Improving a nanobody against a phage tail protein

The target is a phage tail protein from Paracoccaceae, possibly a single domain of it: MKRSLMRWALTLEGPVSVPDGAGGAIAGWQARGVVHASLEPLTGREALAGAAGVSRVPYRIIVAAAPEGAPSRPGPRDRFRHGTRVFEILAVSAVGAAGQFLECRAIEEVTV

The starting nanobody, numbered sequentially rather than by an antibody scheme: QVQLQESGGGLVQAGGSLTLSCAVSGLNFRYSVMGWFRQAPGKEREFVAAILVSDGSTYYTDSVKGRFTISRDNAKNTVFLQMNSLKPEDTAVYYCAAQRPLSGGAVSKPEDYAYWGQGTQVTVSS

Predicted complex (target, then binder):
Amino acid sequence: MKRSLMRWALTLEGPVSVPDGAGGAIAGWQARGVVHASLEPLTGREALAGAAGVSRVPYRIIVAAAPEGAPSRPGPRDRFRHGTRVFEILAVSAVGAAGQFLECRAIEEVTV
Amino acid sequence: QVQLQESGGGLVQAGGSLTLSCAVSGLNFRYSVMGWFRQAPGKEREFVAAILVSDGSTYYTDSVKGRFTISRDNAKNTVFLQMNSLKPEDTAVYYCAAQRPLSGGAVSKPEDYAYWGQGTQVTVSS
């Protein structure tokens, strides 16, 4: 994997549960660090027209494989953020000849 | 080894103020979820306030909103609870707590906190 393909600085966020102000709880997100990533859309770029108005765009996101347990190591319950853009991680696997990279399968929901 | 060391408790008149401190070691403080809980005699330990140290987001139980402020000092690995306009019903032992790293637990639930300080007594007299 060429370093020039990791041009995106993404914020890695992990889940926490926070009060919603009405006696319940909602998902909150805690930053774990900034990682440099390649960000590649895969398929499903066609938007569903109509009332939903939302497209689910799959991405392959590649980052360096931080050590197990490190705050900057992405997991399947985490997400990436770039400004207002959010990429929900669905799966993480080691890639590269020595397992030096992580491939994160992610989904971005885009309003159309 | 994780250690949480509280200080700043004591006796104060109603309407007064106190600042509690909690020094943290043995954790990666900058990515910690830190909380304050309290326990009055004969009652369950209850949530007071929490902070996500990484971005400074804060959460409070309703009875302390507007009166208490949780904050942190990243250089000193320390969390604070500034308590203003204290009432007799704020009398309790106050505990600093931290979640296990990467646990993803609820900030308001004591069972989702793995590390606890010894507690500091706050007594508010009428």

All structures and binding effects described here are computed, not measured.

1. The Asn28Leu/Tyr59Arg change seems to hurt predicted binding. Asn28, in the binder's CDR1, has no stable contact with the target, whereas Tyr59, in CDR2, rests against the target's Val18 and Pro19. The variant cannot be placed reliably, so its new contacts are unknown. A flexible, charged arginine is plausibly a poor substitute for a ring on this nonpolar patch, though Leu28 may also contribute. The starting design remains the parent sequence.

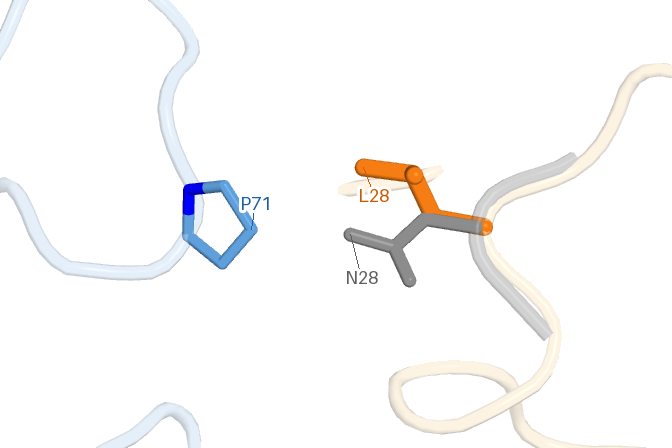
Asn28Leu laid onto the parent's pose with target Pro71, showing the old side chain in gray, the new one in orange and the target in blue. The close-ups each come from a single predicted structure, whose polar contacts are dashed; the text counts only contacts that most of the models share.

2. The Leu52Tyr/Gly105Ala/Ser108Val variant shows poorer predicted binding and is dropped. In the parent sequence, Leu52 of CDR2 lies against target Val16. In CDR3, Gly105 hydrogen-bonds main chain to main chain with target Ser17, and Ser108 only grazes target Pro19. All three replacements add bulk along the same stretch of target, so crowding is possible, but the variant's pose is too uncertain to show it.

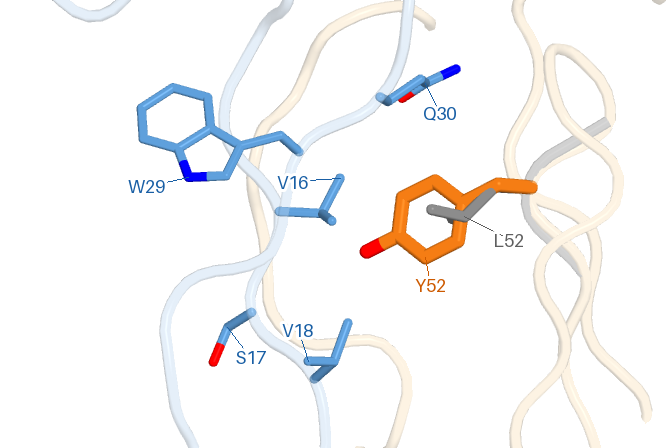
Leu52Tyr laid onto the parent's pose, with target Val16, Ser17, Val18, Trp29 and Gln30.

3. As far as binding the target goes, Ser32Gly/Tyr59Phe is predicted to be detrimental. The binder's Ser32, in CDR1, makes only slight contact with target Gln30. Phenylalanine keeps the ring that meets target Val18 and Pro19, yet no dependable pose emerges. Either the tyrosine hydroxyl matters in a way the contacts do not reveal, or glycine makes CDR1 too flexible. Neither change is kept.

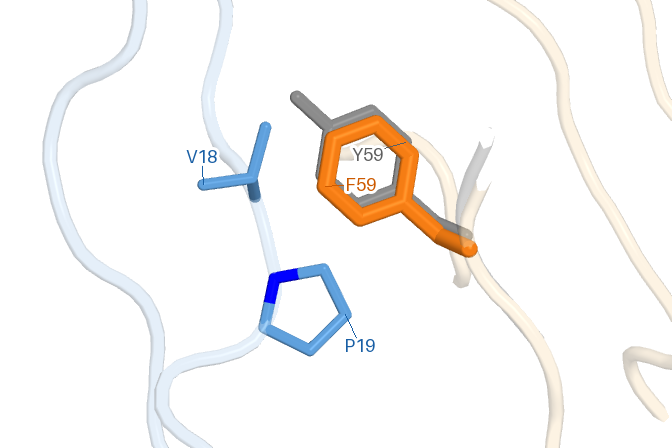
Tyr59Phe with target Val18 and Pro19.

4. The Tyr31Phe/Val33Ile/Tyr59Val change is expected to hurt binding and is discarded. The binder's Tyr31, in CDR1, covers target Ala31, Arg32 and Gly33 and makes a backbone hydrogen bond to target Gln30. Its neighbor Val33 brushes target Val16 and Gln30. The first two changes are conservative, while valine at 59 may be too short to reach target Val18 and Pro19. With no reliable pose, that remains a guess.

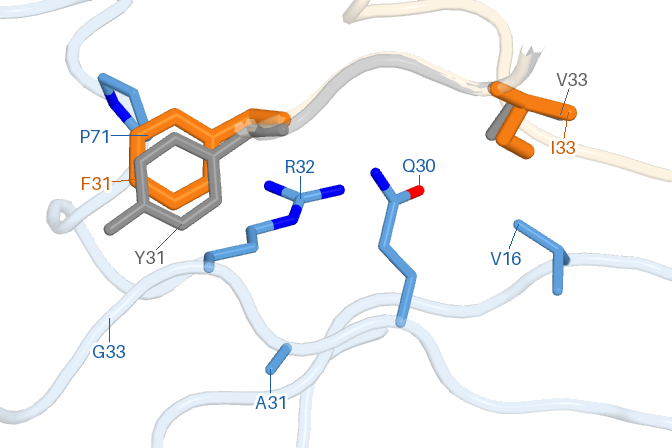
Tyr31Phe and Val33Ile laid onto the parent's pose, with target Val16, Gln30, Ala31, Arg32 and Gly33.

5. The Val107Ala variant shows weaker computed binding. The binder's Val107, in CDR3, pairs its backbone with target Ser17 and sets its side chain against target Val18. Alanine can make the same backbone bond but offers less nonpolar surface, and the variant has no well-defined placement. Since this is the only change, the valine side chain appears to matter in the starting design, and it stays.

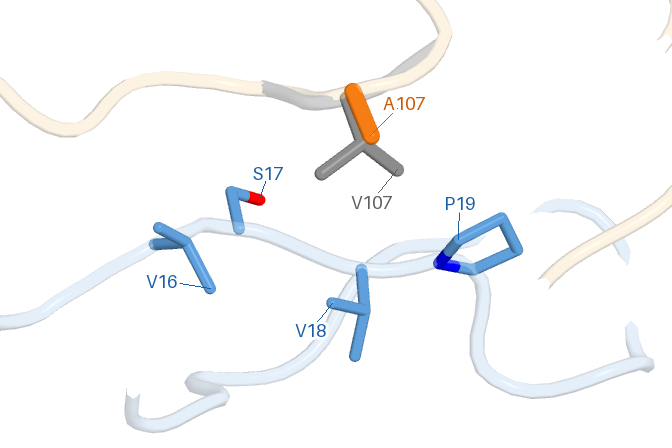
Val107Ala laid onto the parent's pose, with target Val16, Ser17, Val18 and Pro19.

6. For binding the target, Tyr59Phe/Ser103Glu is modelled as detrimental. The binder's Ser103, in CDR3, has no consistent partner, while Tyr59 sits on target Val18 and Pro19. The pose again becomes uncertain. Phe59 has now fared poorly alongside two different changes, which casts suspicion on removing the hydroxyl without proving the case. The parent sequence is unchanged.

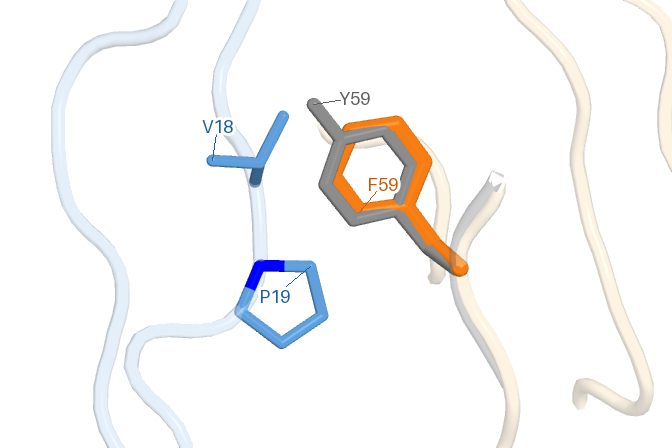
Tyr59Phe laid onto the parent's pose, with target Val18 and Pro19.

7. The Val53Thr/Leu102Tyr change seems to help predicted binding. Position 53, in CDR2, has no steady contact as either valine or threonine. In CDR3, Leu102 meets target Arg32, Gly69 and Pro71, and Tyr102 keeps Arg32 and Pro71. A flat aromatic ring can suit both arginine and proline, which may be the advantage. However, the binder's Ser54 loses its hydrogen bond and packing with target Ala31, so the contacts do not clearly explain the gain. This variant becomes the parent sequence.

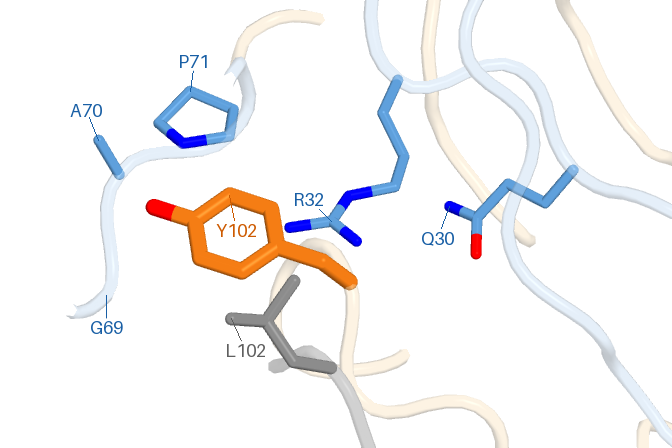
Leu102Tyr with target Arg32, Gly69, Ala70 and Pro71.

8. The Gly105Asn/Ala106Gly variant shows much poorer predicted binding and is rejected. The binder's Gly105 bonds to the backbone of target Ser17, which Ala106 touches lightly. Moving the glycine one place along alters where CDR3 can bend and could disturb that pairing. The variant cannot be positioned with any certainty, so neither change can be singled out.

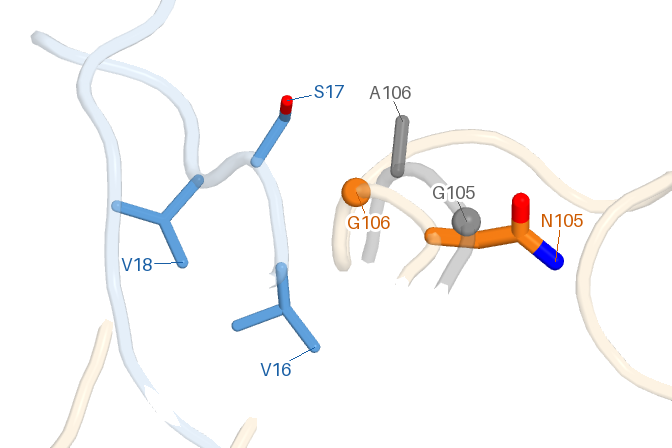
Gly105Asn and Ala106Gly with target Val16, Ser17 and Val18.

9. As far as binding goes, Val33Thr/Tyr59Leu is predicted to be strongly detrimental. In the current parent sequence, the binder's Val33 leans on target Gln30, and Tyr59 still covers target Val18 and Pro19. Threonine makes the first site more polar, and leucine removes the flat ring from the second. Either could weaken packing, and no trustworthy pose results. Both original residues stay.

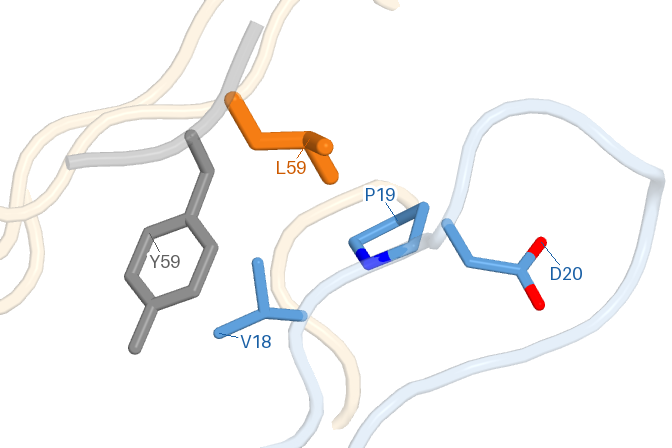
Tyr59Leu with target Val18, Pro19 and Asp20.

10. The Gly104Met/Val107Ser change is expected to hurt binding badly and is not kept. The binder's Gly104 skims target Pro15 and Val16, where a long methionine may not fit. Serine at 107 puts a hydroxyl where valine meets the nonpolar target Val18, right beside the backbone bond to target Ser17. Both explanations are tentative, because the variant's placement is unresolved.

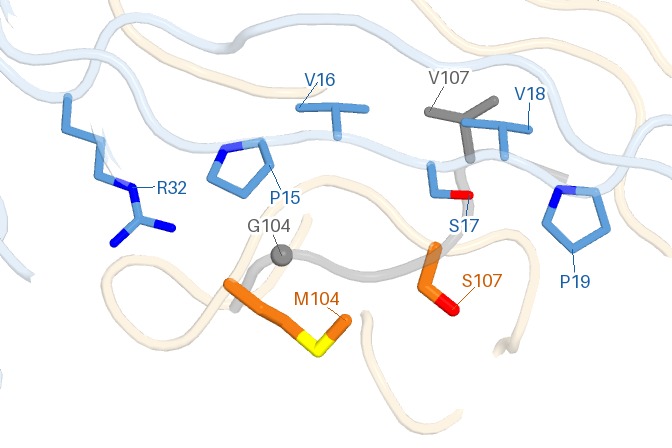
Gly104Met and Val107Ser with target Pro15, Val16, Ser17, Val18 and Pro19.

11. The Ser32His/Val107Ala variant shows better predicted binding and becomes the parent sequence. His32, like the serine, only grazes target Gln30. Ala107 keeps the backbone bond to target Ser17 but gives up target Val18. Elsewhere, the binder's Val33 gains contact with target Val16 and Leu52 with target Gly28 and Trp29, while Tyr102 leaves target Arg32 and Pro71. This suggests that the binder settles at a slightly different angle. Val107Ala alone was unfavorable in the starting design, so its effect may depend on His32 or on the changes from variant 7.

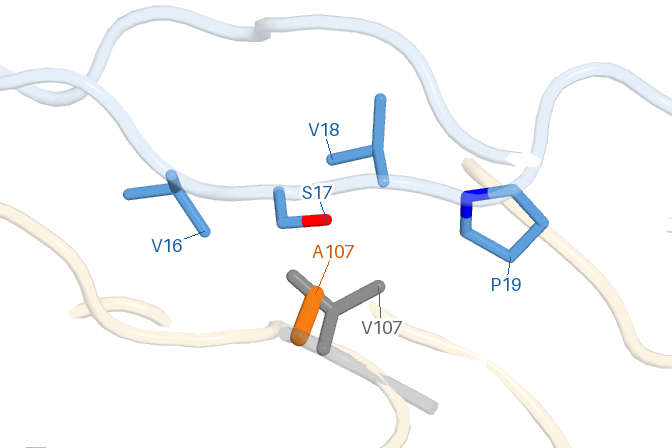
Val107Ala with target Val16, Ser17, Val18 and Pro19.

12. In terms of computed binding, Tyr59Asn/Pro101Ala is highly detrimental. Asparagine offers a small polar group in place of the ring on target Val18 and Pro19. The binder's Pro101 lies against target Pro71, and alanine would both shrink that contact and loosen the CDR3 backbone. The variant yields no clear pose to separate these effects, and it is set aside.

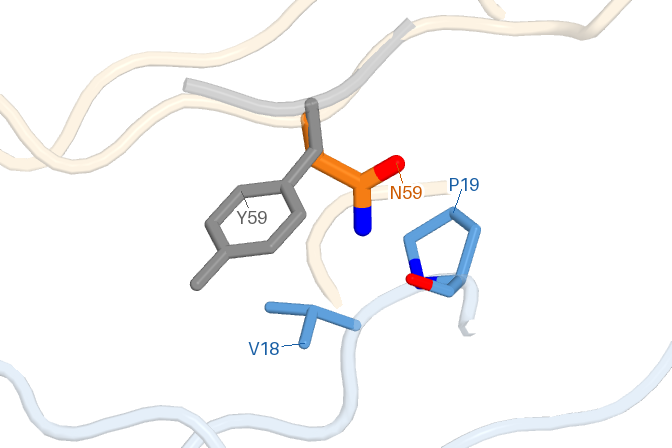
Tyr59Asn laid onto the parent's pose, with target Val18 and Pro19.

13. The Arg30Glu/Tyr31Phe/Ser54Leu change seems to hurt predicted binding severely. The binder's Arg30 lightly touches target Gln30 and Ala31, and its Tyr31 covers target Ala31 to Gly33. Ser54, in CDR2, now hydrogen-bonds to the backbone of target Trp29 and Ala31. Leucine has no hydroxyl to do this, which is a likely cost, though the charge reversal at 30 could matter too. The pose is indeterminate, and the parent sequence stands.

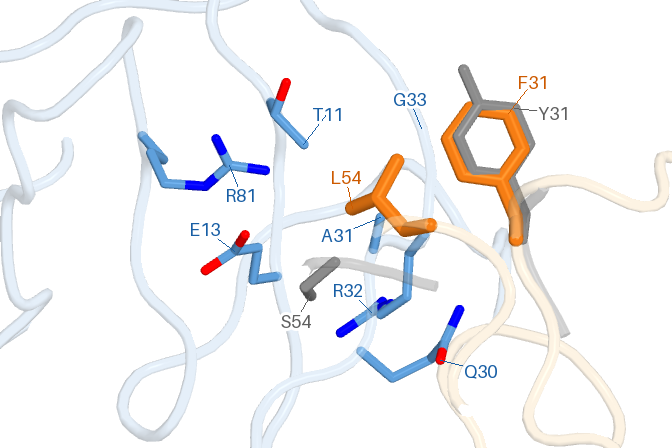
Ser54Leu and Tyr31Phe laid onto the parent's pose, with target residues including Gln30, Ala31, Arg32 and Gly33.

14. The His32Asn/Thr53Ser/Ser54Leu variant shows far weaker modelled binding and is dropped. The binder's His32 is only marginally in contact, but Thr53, idle when introduced, now hydrogen-bonds to target Gln30 through both backbone and side chain. Serine could retain those bonds, whereas Leu54 again removes the hydroxyl that reaches target Trp29 and Ala31. No reliable pose is found. The repeated result points toward Ser54 without isolating it.

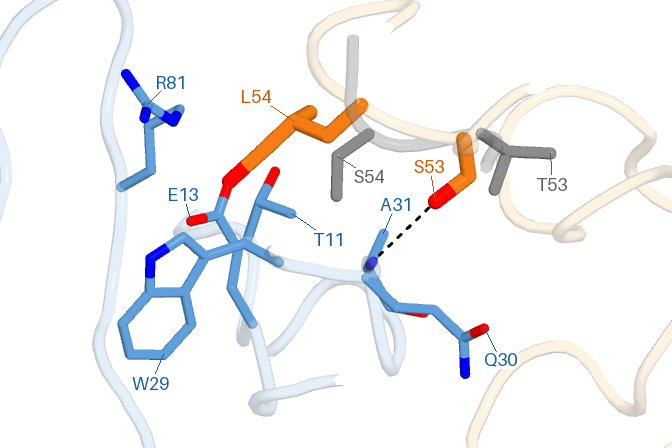
Ser54Leu and Thr53Ser with target residues including Trp29, Gln30 and Ala31.

15. As far as binding the target goes, Gln99Phe is predicted to be detrimental. Gln99, in CDR3, scarcely reaches target Val16, and phenylalanine makes full contact with it. The binder's Leu52 also gains Val16, and Tyr102 contacts target Gly69 and bonds to its backbone. In exchange, the binder's Val33 loses Val16 and Ser54 loses its bond to target Ala31. In this parent sequence the ring appears to displace interactions worth more than those it adds, so Gln99 stays.

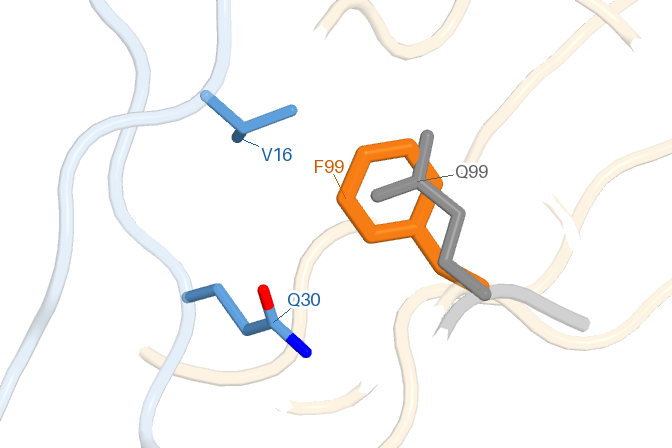
Gln99Phe with target Val16 and Gln30.

16. The Tyr31Asn/Gly105Glu/Ala107Val change is expected to hurt binding greatly and is discarded. Asparagine removes the binder's aromatic cover over target Ala31, Arg32 and Gly33. The other two changes enlarge the residues whose backbones pair with target Ser17, and one adds a negative charge. Losing the ring is a plausible cause, but the variant's position is too doubtful to confirm it.

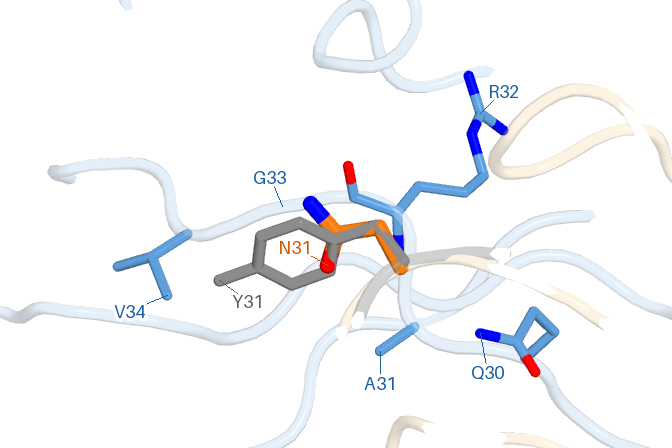
Tyr31Asn laid onto the parent's pose, with target Gln30 through Val34.

17. The Tyr31Phe/His32Ser/Ala107Val variant shows much poorer predicted binding and is not carried forward. Phe31 keeps target Ala31 to Gly33 and adds a backbone bond to target Gln30, which Ser32 only brushes. Val107 retains the bond to target Ser17 and meets target Val16, Val18 and Pro19. The shifts of variant 11 reverse: the binder's Tyr102 regains target Arg32 and Pro71, while Val33 loses target Val16 and Leu52 loses target Gly28 and Trp29. The arrangement that comes with His32 and Ala107 thus seems preferable, even though valine itself touches more of the target.

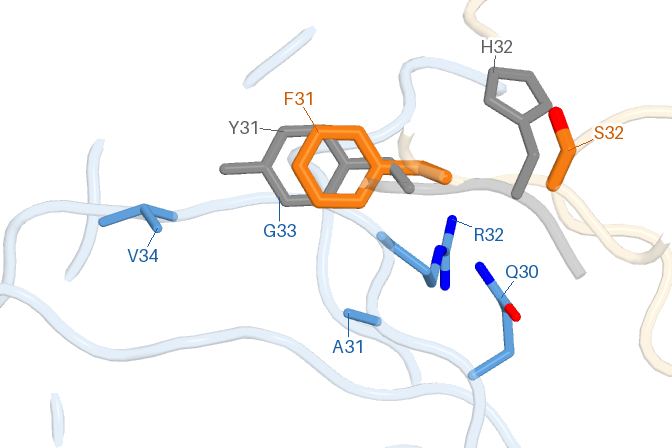
Tyr31Phe and His32Ser with target Gln30 through Val34.

18. For binding the target, Gly105Gln is computed to be beneficial. Gln105 keeps the backbone pairing with target Ser17 and adds no side-chain contact, while the binder's Pro101 gains a backbone hydrogen bond to target Arg32. The benefit is probably indirect, through the shape of CDR3. Alanine, asparagine and glutamate were tried here only with other changes, so their results did not show that glycine is required. This variant becomes the parent sequence.

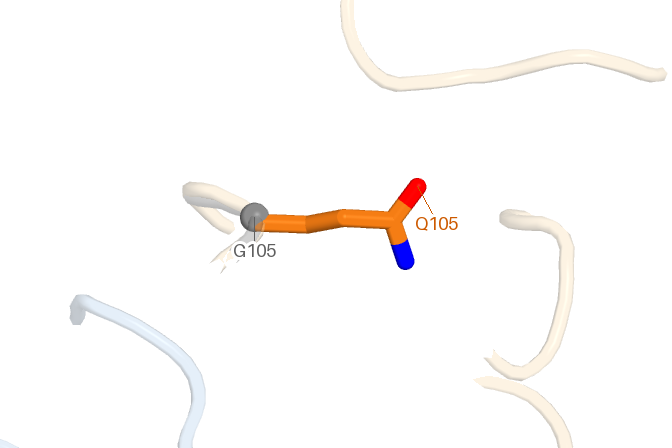
Gly105Gln, with no target residue near enough to be drawn.

19. The Tyr31Phe/Gln99Phe/Ser103Glu change seems to help predicted binding and is kept. Phe31 covers target Ala31 to Gly33 as tyrosine did, and Phe99 turns a slight touch on target Val16 into packing. Ser103 had come to contact target Pro15 and bond to target Arg32 and Asp78, whereas Glu103 makes a backbone bond to target Arg77, with no salt bridge seen. The binder's Ser54 gains a backbone bond to target Gln30, and Arg100 lies against target Arg32 and bonds to its backbone. Lost are the contacts of Leu52 with target Trp29 and Pro101 with target Pro71, and the backbone bond of Gly104 to target Pro15. Each change appeared earlier in a poorer variant, so the gain likely depends on their combination or on the newer parent sequence.

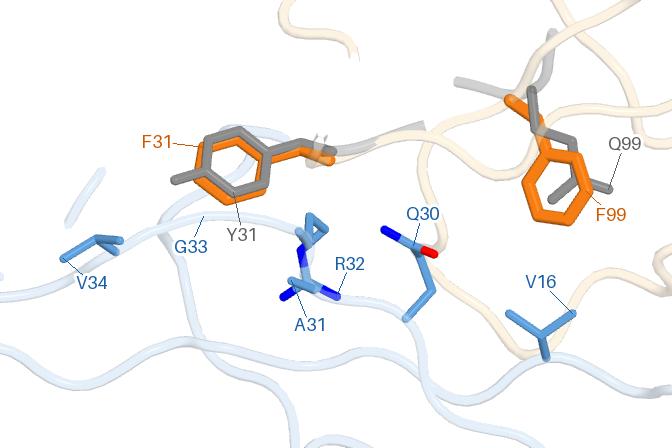
Tyr31Phe and Gln99Phe with target Val16 and Gln30 through Val34.

Variant 19 is the best design overall, with a confidently modelled interface and far better predicted binding than the start. It carries Tyr31Phe/Ser32His/Val53Thr/Gln99Phe/Leu102Tyr/Ser103Glu/Gly105Gln/Val107Ala.

Its sequence is: QVQLQESGGGLVQAGGSLTLSCAVSGLNFRFHVMGWFRQAPGKEREFVAAILTSDGSTYYTDSVKGRFTISRDNAKNTVFLQMNSLKPEDTAVYYCAAFRPYEGQAASKPEDYAYWGQGTQVTVSS

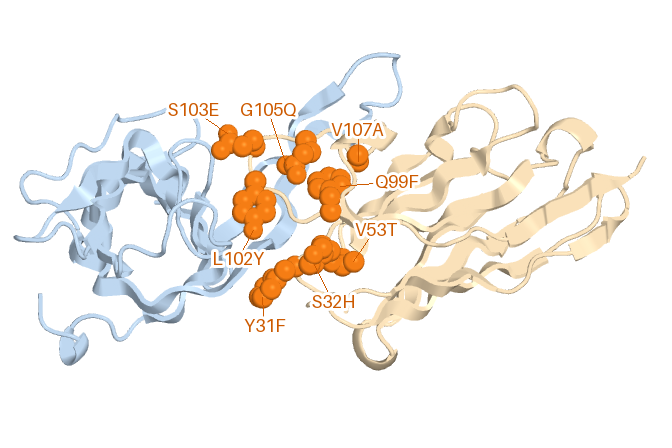
The final complex, with the target in pale blue, the binder in pale orange and the side chains that differ from the start as orange spheres.

Against this target, the predictions favor a binder that engages the strand segments Gly14 to Pro19 and Gly28 to Gly33. On the first, binder positions 105 and 107 pair their backbones with target Ser17, with glutamine and a small alanine preferred in the final context. Target Val16 takes nonpolar side chains from the binder's Val33 and Phe99, although that ring was unfavorable when added alone. Target Val18 and Pro19 take Tyr59. Every variant that replaced this tyrosine fared worse, though each carried other changes too.

On the second segment, the predictions favor an aromatic ring at binder position 31 over target Ala31 to Gly33, Leu52 against target Gly28, and small hydroxyl-bearing residues at 53 and 54 for hydrogen bonds around target Gln30 and Ala31. The binder's Arg100, Pro101 and Tyr102 gather around target Arg32, with Arg100 and Tyr102 also reaching target Pro71.

The predictions argue against removing the rings at 31 or 59, putting leucine at 54, or reverting His32 and Ala107 together, although all of these were seen only in combined changes. They also caution against judging a side chain by its own contacts, since the favorable variants all shift contacts elsewhere in the interface.